A tyrosine on one helix of the target, a DUF3231 family protein from Bacillaceae, offers a hydrogen-bonding hydroxyl amid largely hydrophobic neighbours. An 84-residue helical minibinder is modelled across this site. All structures and binding effects described here come from prediction, not from measurement.

Target: MEAHHIRLTSSELGGLWANYIADSMFVCVYKYYLAKVEDEEIKQILEHALDLSQQHVQVVTKIFKEEKHAIPLGFTENDVNVDAPRLFSDEFFLIYTKHMTKGALVTYGAILPHTFRNDIR

Starting binder: SRLDAFRQARAEGKSPETIIQAAGDALVEMLEKKDVSDESLRARVVALLERLHPAILRVTKDPNDPEKVQEIVSTFEELFRVLQ

Structure prediction before any mutation:
């Protein structure tokens, strides 16, 4: 393994790994919600949440490649059936998403400043 | 209350779909009424919603499986307890 200029600690890599797993899970959940949602304004919010989760997966993937760390498998399309019956209201999709995006921003904010300080980007 | 409707649907042995829909509706009502801006409460709610993720995915794969239904329902019950 060739050395980088600056390396992440094992703790930082573990945190990014956990975030990758969670965001890949969010991607699956938001795809199910988007297959069921009827309200156009709520749909746009879900599309944004899905896009953010996909961007987070891509950011963490890039970091793992730069650190020469294996890319986790995470959650994939095989982990969700988007054709399943509608189990939740559009209001549920909205309030669930609001609480989950606040949590994701806090988690990434705690981890990402260390990564950006090492000039890997 | 929507929580009472959820508990009545369970007691009456309604379909898994109906029970889960009622749980989701109860959660919406409780979160709309409860101020979760307190950081300690918000963190507990977020942690339980994160546990709800895999339960939702698993129930989409097999919506009538009693174990998957029980998993999602028990997670909702923990949320209700925190939000009461």

Each design is compared with the template, the best binder so far. Edited residues are always the binder's, and the residues they touch are the target's.

Binder Glu32 grazes target Ile95, Val46 grazes His99 and Met100, and Phe76 rests against Phe88 and Phe92. Is predicted binding preserved, improved or reduced following E32W/V46L/F76W? Greatly reduced. Trp32 meets Ile95, Leu46 meets Met100 and Gly103, and Trp76 keeps both phenylalanines, but binder Glu50 loses Met100. The combined bulk may disturb the fit.

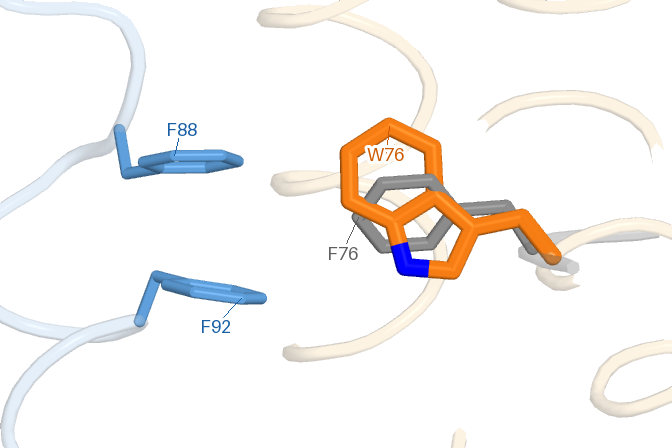
F76W beside target Phe88 and Phe92, with the old side chain gray, the new one orange and target residues blue. The close-ups each come from a single predicted structure, whose polar contacts are dashed; a bond that most other predictions lack is treated as absent in the text.

Does E32A alone, trimming the glutamate beside target Ile95, outperform the template in predicted binding? No, they perform alike. Ala32 has no stable partner, so the glutamate's light contact seems dispensable.

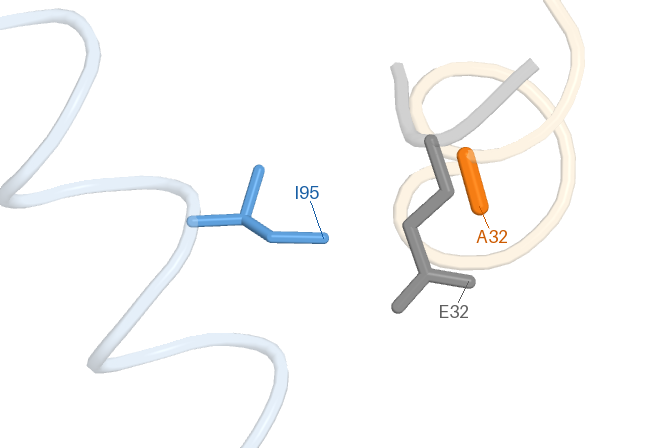
E32A near target Ile95.

Binder Leu57 nestles among target Cys28, Val29, Phe75 and Val80. Does L57F gain or lose predicted affinity? It loses affinity. The ring trades Phe75 for Asp79, and binder Thr60 loses its hydrogen bond to the backbone of target Asn81. This hydrophobic patch probably fits leucine better than a broad, rigid ring.

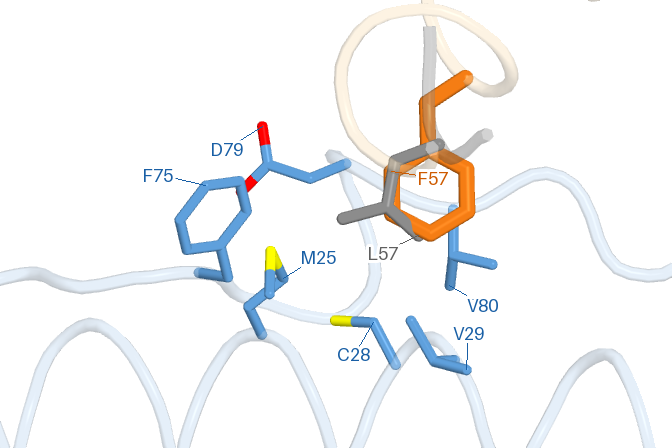
L57F among target Met25, Cys28, Val29, Phe75, Asp79 and Val80.

Binder Leu27 brushes target Phe92, Leu31 contacts Ile95 and His99, and Thr60 lies against Tyr32 and Ala84 while bonding to Asn81. Would L27T/L31I/T60R be worth keeping? No, predicted binding declines sharply. Thr27 settles against Phe92, but Ile31 misses His99 and Arg60 only skims Asn81 and Ala84. Losing threonine's short-range backbone bond is a plausible cause, though no edit is isolated.

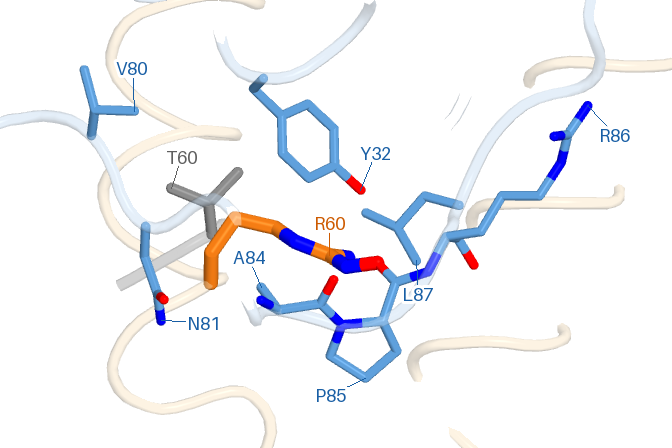
T60R with target Tyr32, Val80, Asn81 and Ala84 through Leu87.

Binder Val28 contacts target Glu91 and Phe92, Val46 lies at the edge of His99 and Met100, and Thr60 bonds to Asn81. Does V28D/V46W/T60F leave predicted affinity intact? No, it drops steeply. The binder cannot be placed reliably, so its new contacts are unknown. An acid near Glu91 and large rings replacing small side chains could each be costly.

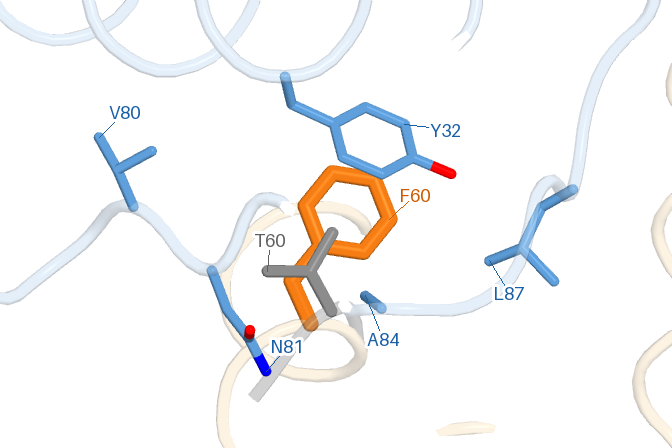
T60F with target Tyr32, Val80, Asn81, Ala84 and Leu87.

Binder Arg42 just reaches target Lys102. Is predicted binding preserved, improved or reduced following R42M? Preserved. Met42 leans on target His99 while binder Leu31 and Leu49 lose it, perhaps an even exchange.

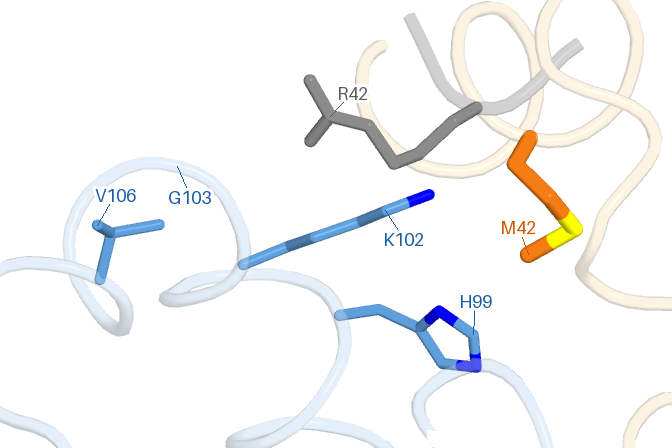
R42M near target His99, Lys102, Gly103 and Val106.

Binder His53 sits among target Met25, Phe26, Val29 and Met100 and hydrogen-bonds to Tyr96. Does H53Q outperform the template in predicted binding? Yes, it outperforms, and becomes the new template. Gln53 keeps Met25, Val29 and Met100. Tyr96 now bonds to the backbone of binder Leu49, and binder Ile56 reaches target Tyr33. Replacing the rigid ring may let the helix seat more comfortably.

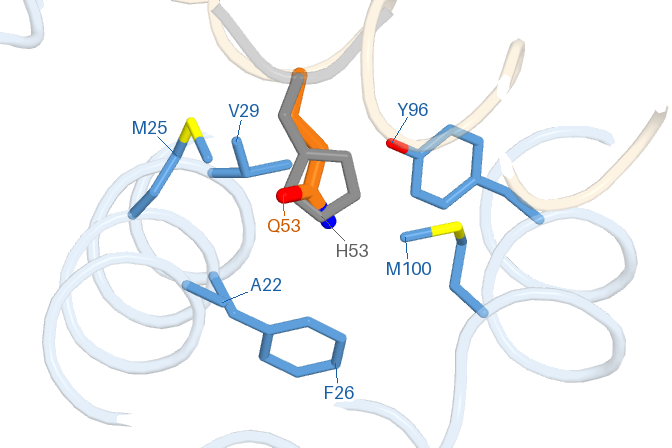
H53Q among target Ala22, Met25, Phe26, Val29, Tyr96 and Met100.

Binder Glu32 still grazes target Ile95, while Lys33 and Arg42 have no lasting partners. Does E32L/K33Q/R42E gain or lose predicted affinity? Neither; affinity is conserved. Leu32 rests on Ile95, Gln33 stays free, and Glu42 hydrogen-bonds to His99. These additions may be too peripheral to matter.

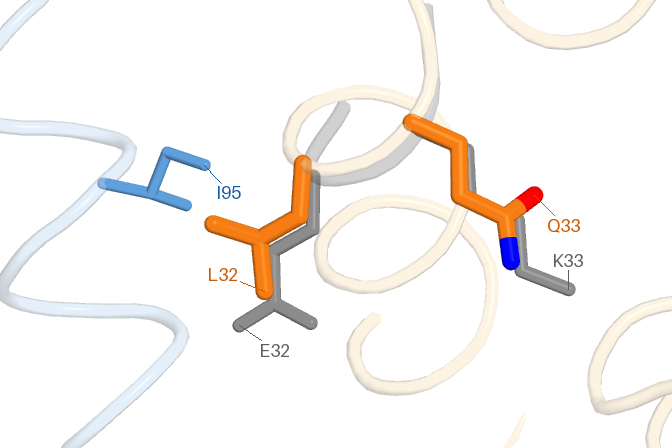
E32L and K33Q near target Ile95.

Binder Gln21 bonds to the backbone of target Arg86 and touches Leu87, Glu32 borders Ile95, and Glu50 contacts Met100. Would Q21A/E32Q/E50D be worth keeping? Not especially; predicted binding barely changes. Gln32 and Asp50 keep the old contacts, while Ala21 gives up the bond and only brushes Leu87. That bond appears to contribute little.

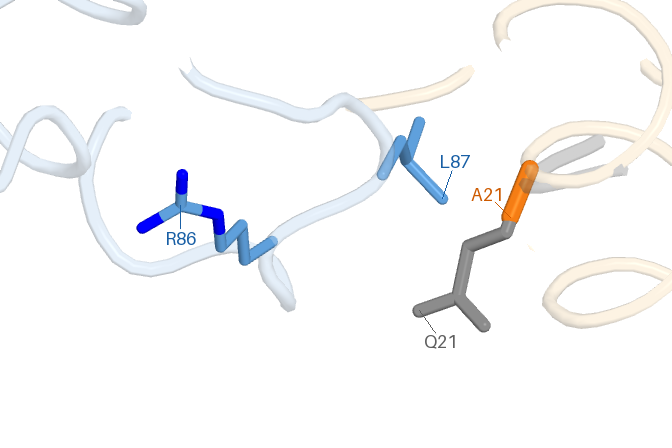
Q21A beside target Arg86 and Leu87.

Binder Val46 skims target His99 and Met100, Lys61 bonds to the Asn78 backbone and lies along Asp79 and Val80, and Phe76 meets Phe88 and Phe92. Does V46T/K61E/F76L leave predicted affinity intact? No, it drops. Thr46 and Leu76 make no steady contact, Glu61 merely grazes Asn81, and binder Thr60 loses its bond there. Both lost aromatic packing and an acid near Asp79 could contribute.

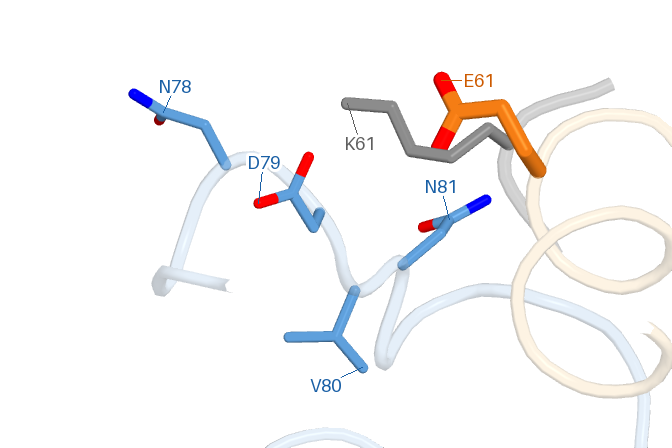
K61E beside target Asn78, Asp79, Val80 and Asn81.

Binder Leu31 contacts target Ile95 and His99. Leu49 covers Tyr96, His99 and Met100, its backbone bonding to Tyr96, and Leu52 brushes Phe92 and Tyr96. Is predicted binding preserved, improved or reduced following L31E/L49E/L52I? Reduced. Both glutamates keep only His99, to which Glu49 hydrogen-bonds, and Ile52 skims Tyr96. New polar bonds, here and elsewhere, probably cannot repay the lost hydrophobic cover.

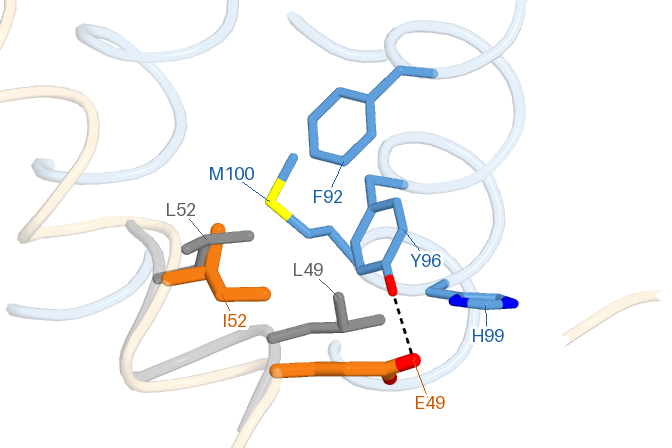
L49E and L52I with target Phe92, Tyr96, His99 and Met100.

Binder Glu17 touches target Pro85 and Leu87. Does E17P outperform the template in predicted binding? No, they perform alike. Pro17 keeps Leu87, and binder Pro63 picks up Pro85. The bond from binder Gln21 to target Arg86 disappears, again without evident cost.

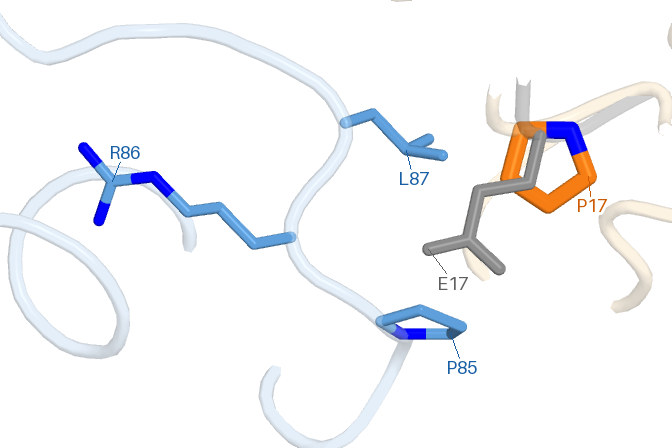
E17P beside target Pro85, Arg86 and Leu87.

Binder Arg42 has no steady partner, Glu50 contacts target Met100, and Gln53 meets Met25, Val29 and Met100. Does R42E/E50K/Q53S gain or lose predicted affinity? It gains affinity, and all three edits enter the template. Glu42 bonds to His99, and Lys50 brushes Ala22, Met25, Phe26 and Met100. Ser53 touches Met25 and bonds to Tyr96, while binder Pro54 reaches target Phe75. A small hydroxyl side chain may allow a closer approach, but its effect cannot be separated from those of its companions.

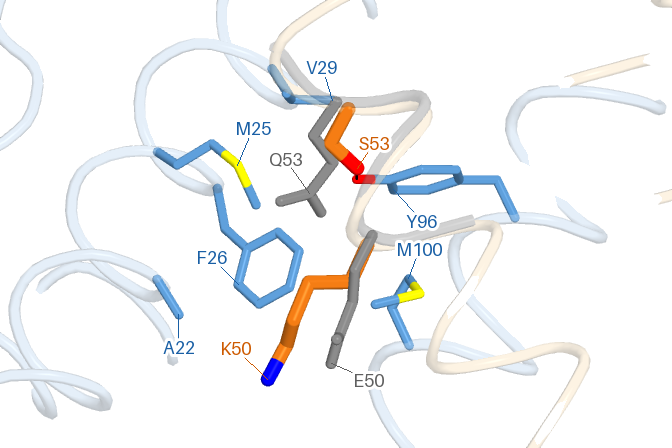
Q53S and E50K among target Ala22, Met25, Phe26, Val29, Tyr96 and Met100.

Binder Glu42 now hydrogen-bonds to target His99. Would E42Q be worth keeping? Not especially; predicted binding barely changes, and glutamate stays. Gln42 drops the bond and only grazes Lys102. This suggests that the preceding gain comes mainly from position 50, position 53 or both.

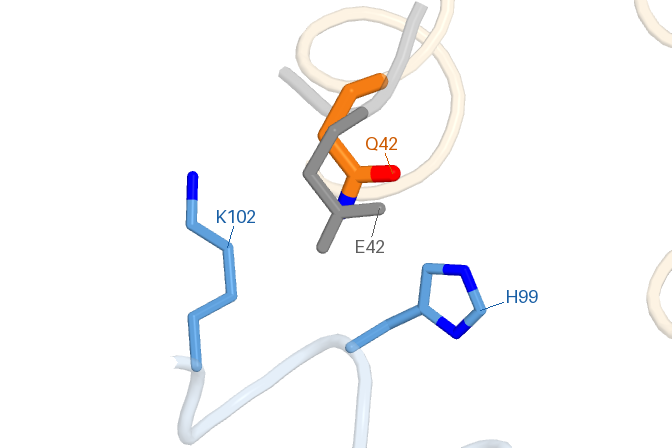
E42Q near target His99 and Lys102.

Binder Glu17 touches target Pro85, Leu52 grazes Phe92, and Lys61 bonds to Asn78 while lying along Asp79 and Val80. Does E17D/L52I/K61S leave predicted affinity intact? No, it drops. Asp17 shifts to Leu87, Ile52 loses contact, and Ser61 only skims Asn81. Binder Thr60 again loses its backbone bond. Lysine's reach may help secure this stretch, although L52I also appears in an earlier design with weaker predicted binding.

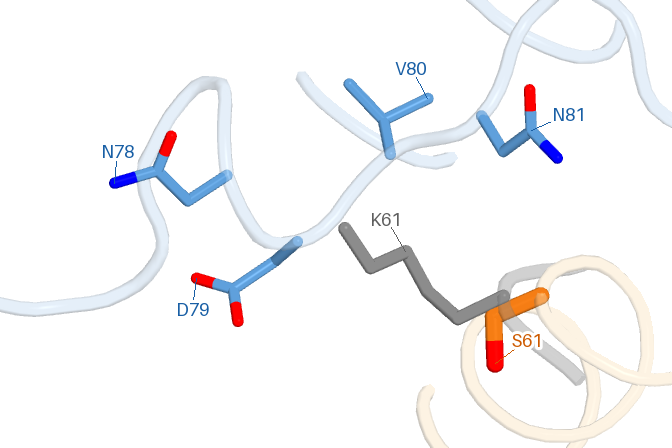
K61S beside target Asn78, Asp79, Val80 and Asn81.

Binder Leu49 contacts target His99 and Met100, Leu57 sits against Cys28, Val29, Phe75 and Val80, and Phe76 meets Phe88 and Phe92. Is predicted binding preserved, improved or reduced following L49W/L57M/F76Y? Reduced. Trp49 adds Phe92, Ile95 and Tyr96, and Met57 adds Met25, but Tyr76 loses Phe88 and binder Pro54 loses target Phe75. Larger side chains may shift the helices, so that wider contact brings a poorer fit.

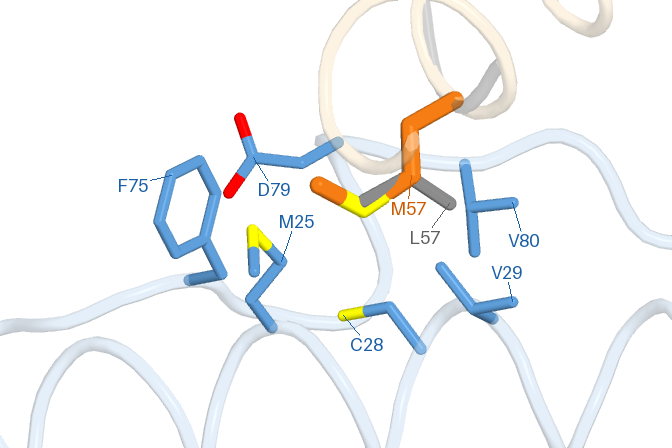
L57M among target Met25, Cys28, Val29, Phe75, Asp79 and Val80.

Binder Val36, in a loop, lightly touches target His99. Does V36F outperform the template in predicted binding? No, they perform alike. Phe36 lies more fully against His99, but extra contact at this edge again seems to earn little.

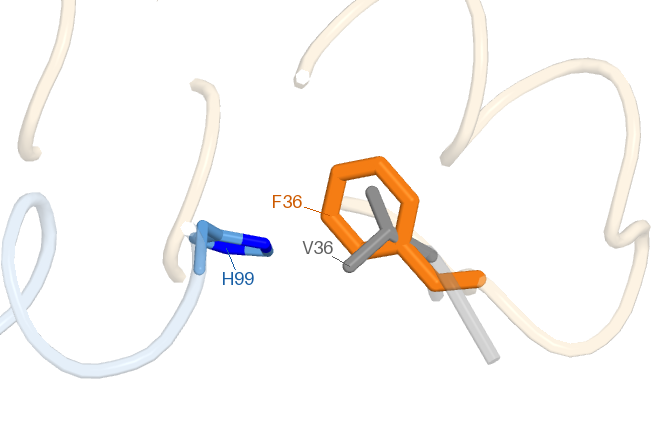
V36F beside target His99.

The best design overall carries R42E/E50K/H53S, with position 53 passing through glutamine on the way. It is predicted to bind far better than the starting binder, and its interface is modelled with confidence.

Final binder: SRLDAFRQARAEGKSPETIIQAAGDALVEMLEKKDVSDESLEARVVALLKRLSPAILRVTKDPNDPEKVQEIVSTFEELFRVLQ

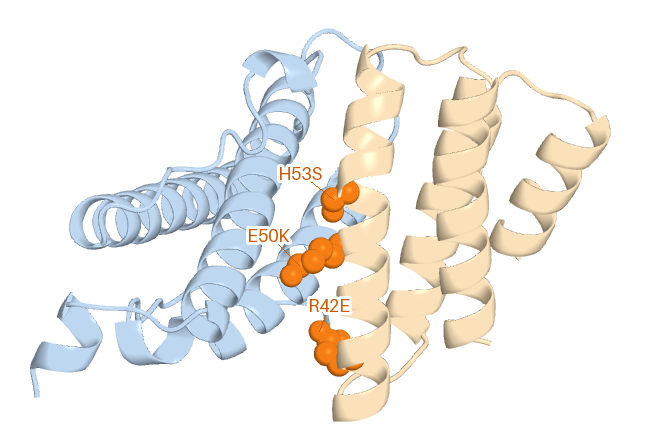
The final complex, with the target pale blue, the binder pale orange and side chains that differ from the start as orange spheres.

The predictions favor a binder whose third helix fits closely against this target. Position 53, facing target Met25 and Tyr96, does better with glutamine than histidine, and best with serine accompanied by Lys50 and Glu42. Position 57 prefers leucine to phenylalanine against target Cys28, Val29, Phe75 and Val80.

The favored designs also keep binder Thr60 and Lys61 bonded to the backbones of target Asn81 and Asn78. They keep hydrophobic side chains elsewhere: binder Leu49 on target His99 and Met100, Val28 and Leu31 by target Phe92 and Ile95, and Phe76 on target Phe88 and Phe92. This evidence is less direct, since these positions change only in combinations.

Binder positions 17, 21, 32, 33, 36 and 42 appear tolerant, and added contacts with target His99 bring no predicted gain by themselves. The predictions argue against crowding the interface with larger rings, putting acids in place of its hydrophobic side chains, and giving up the backbone bonds to target Asn78 and Asn81.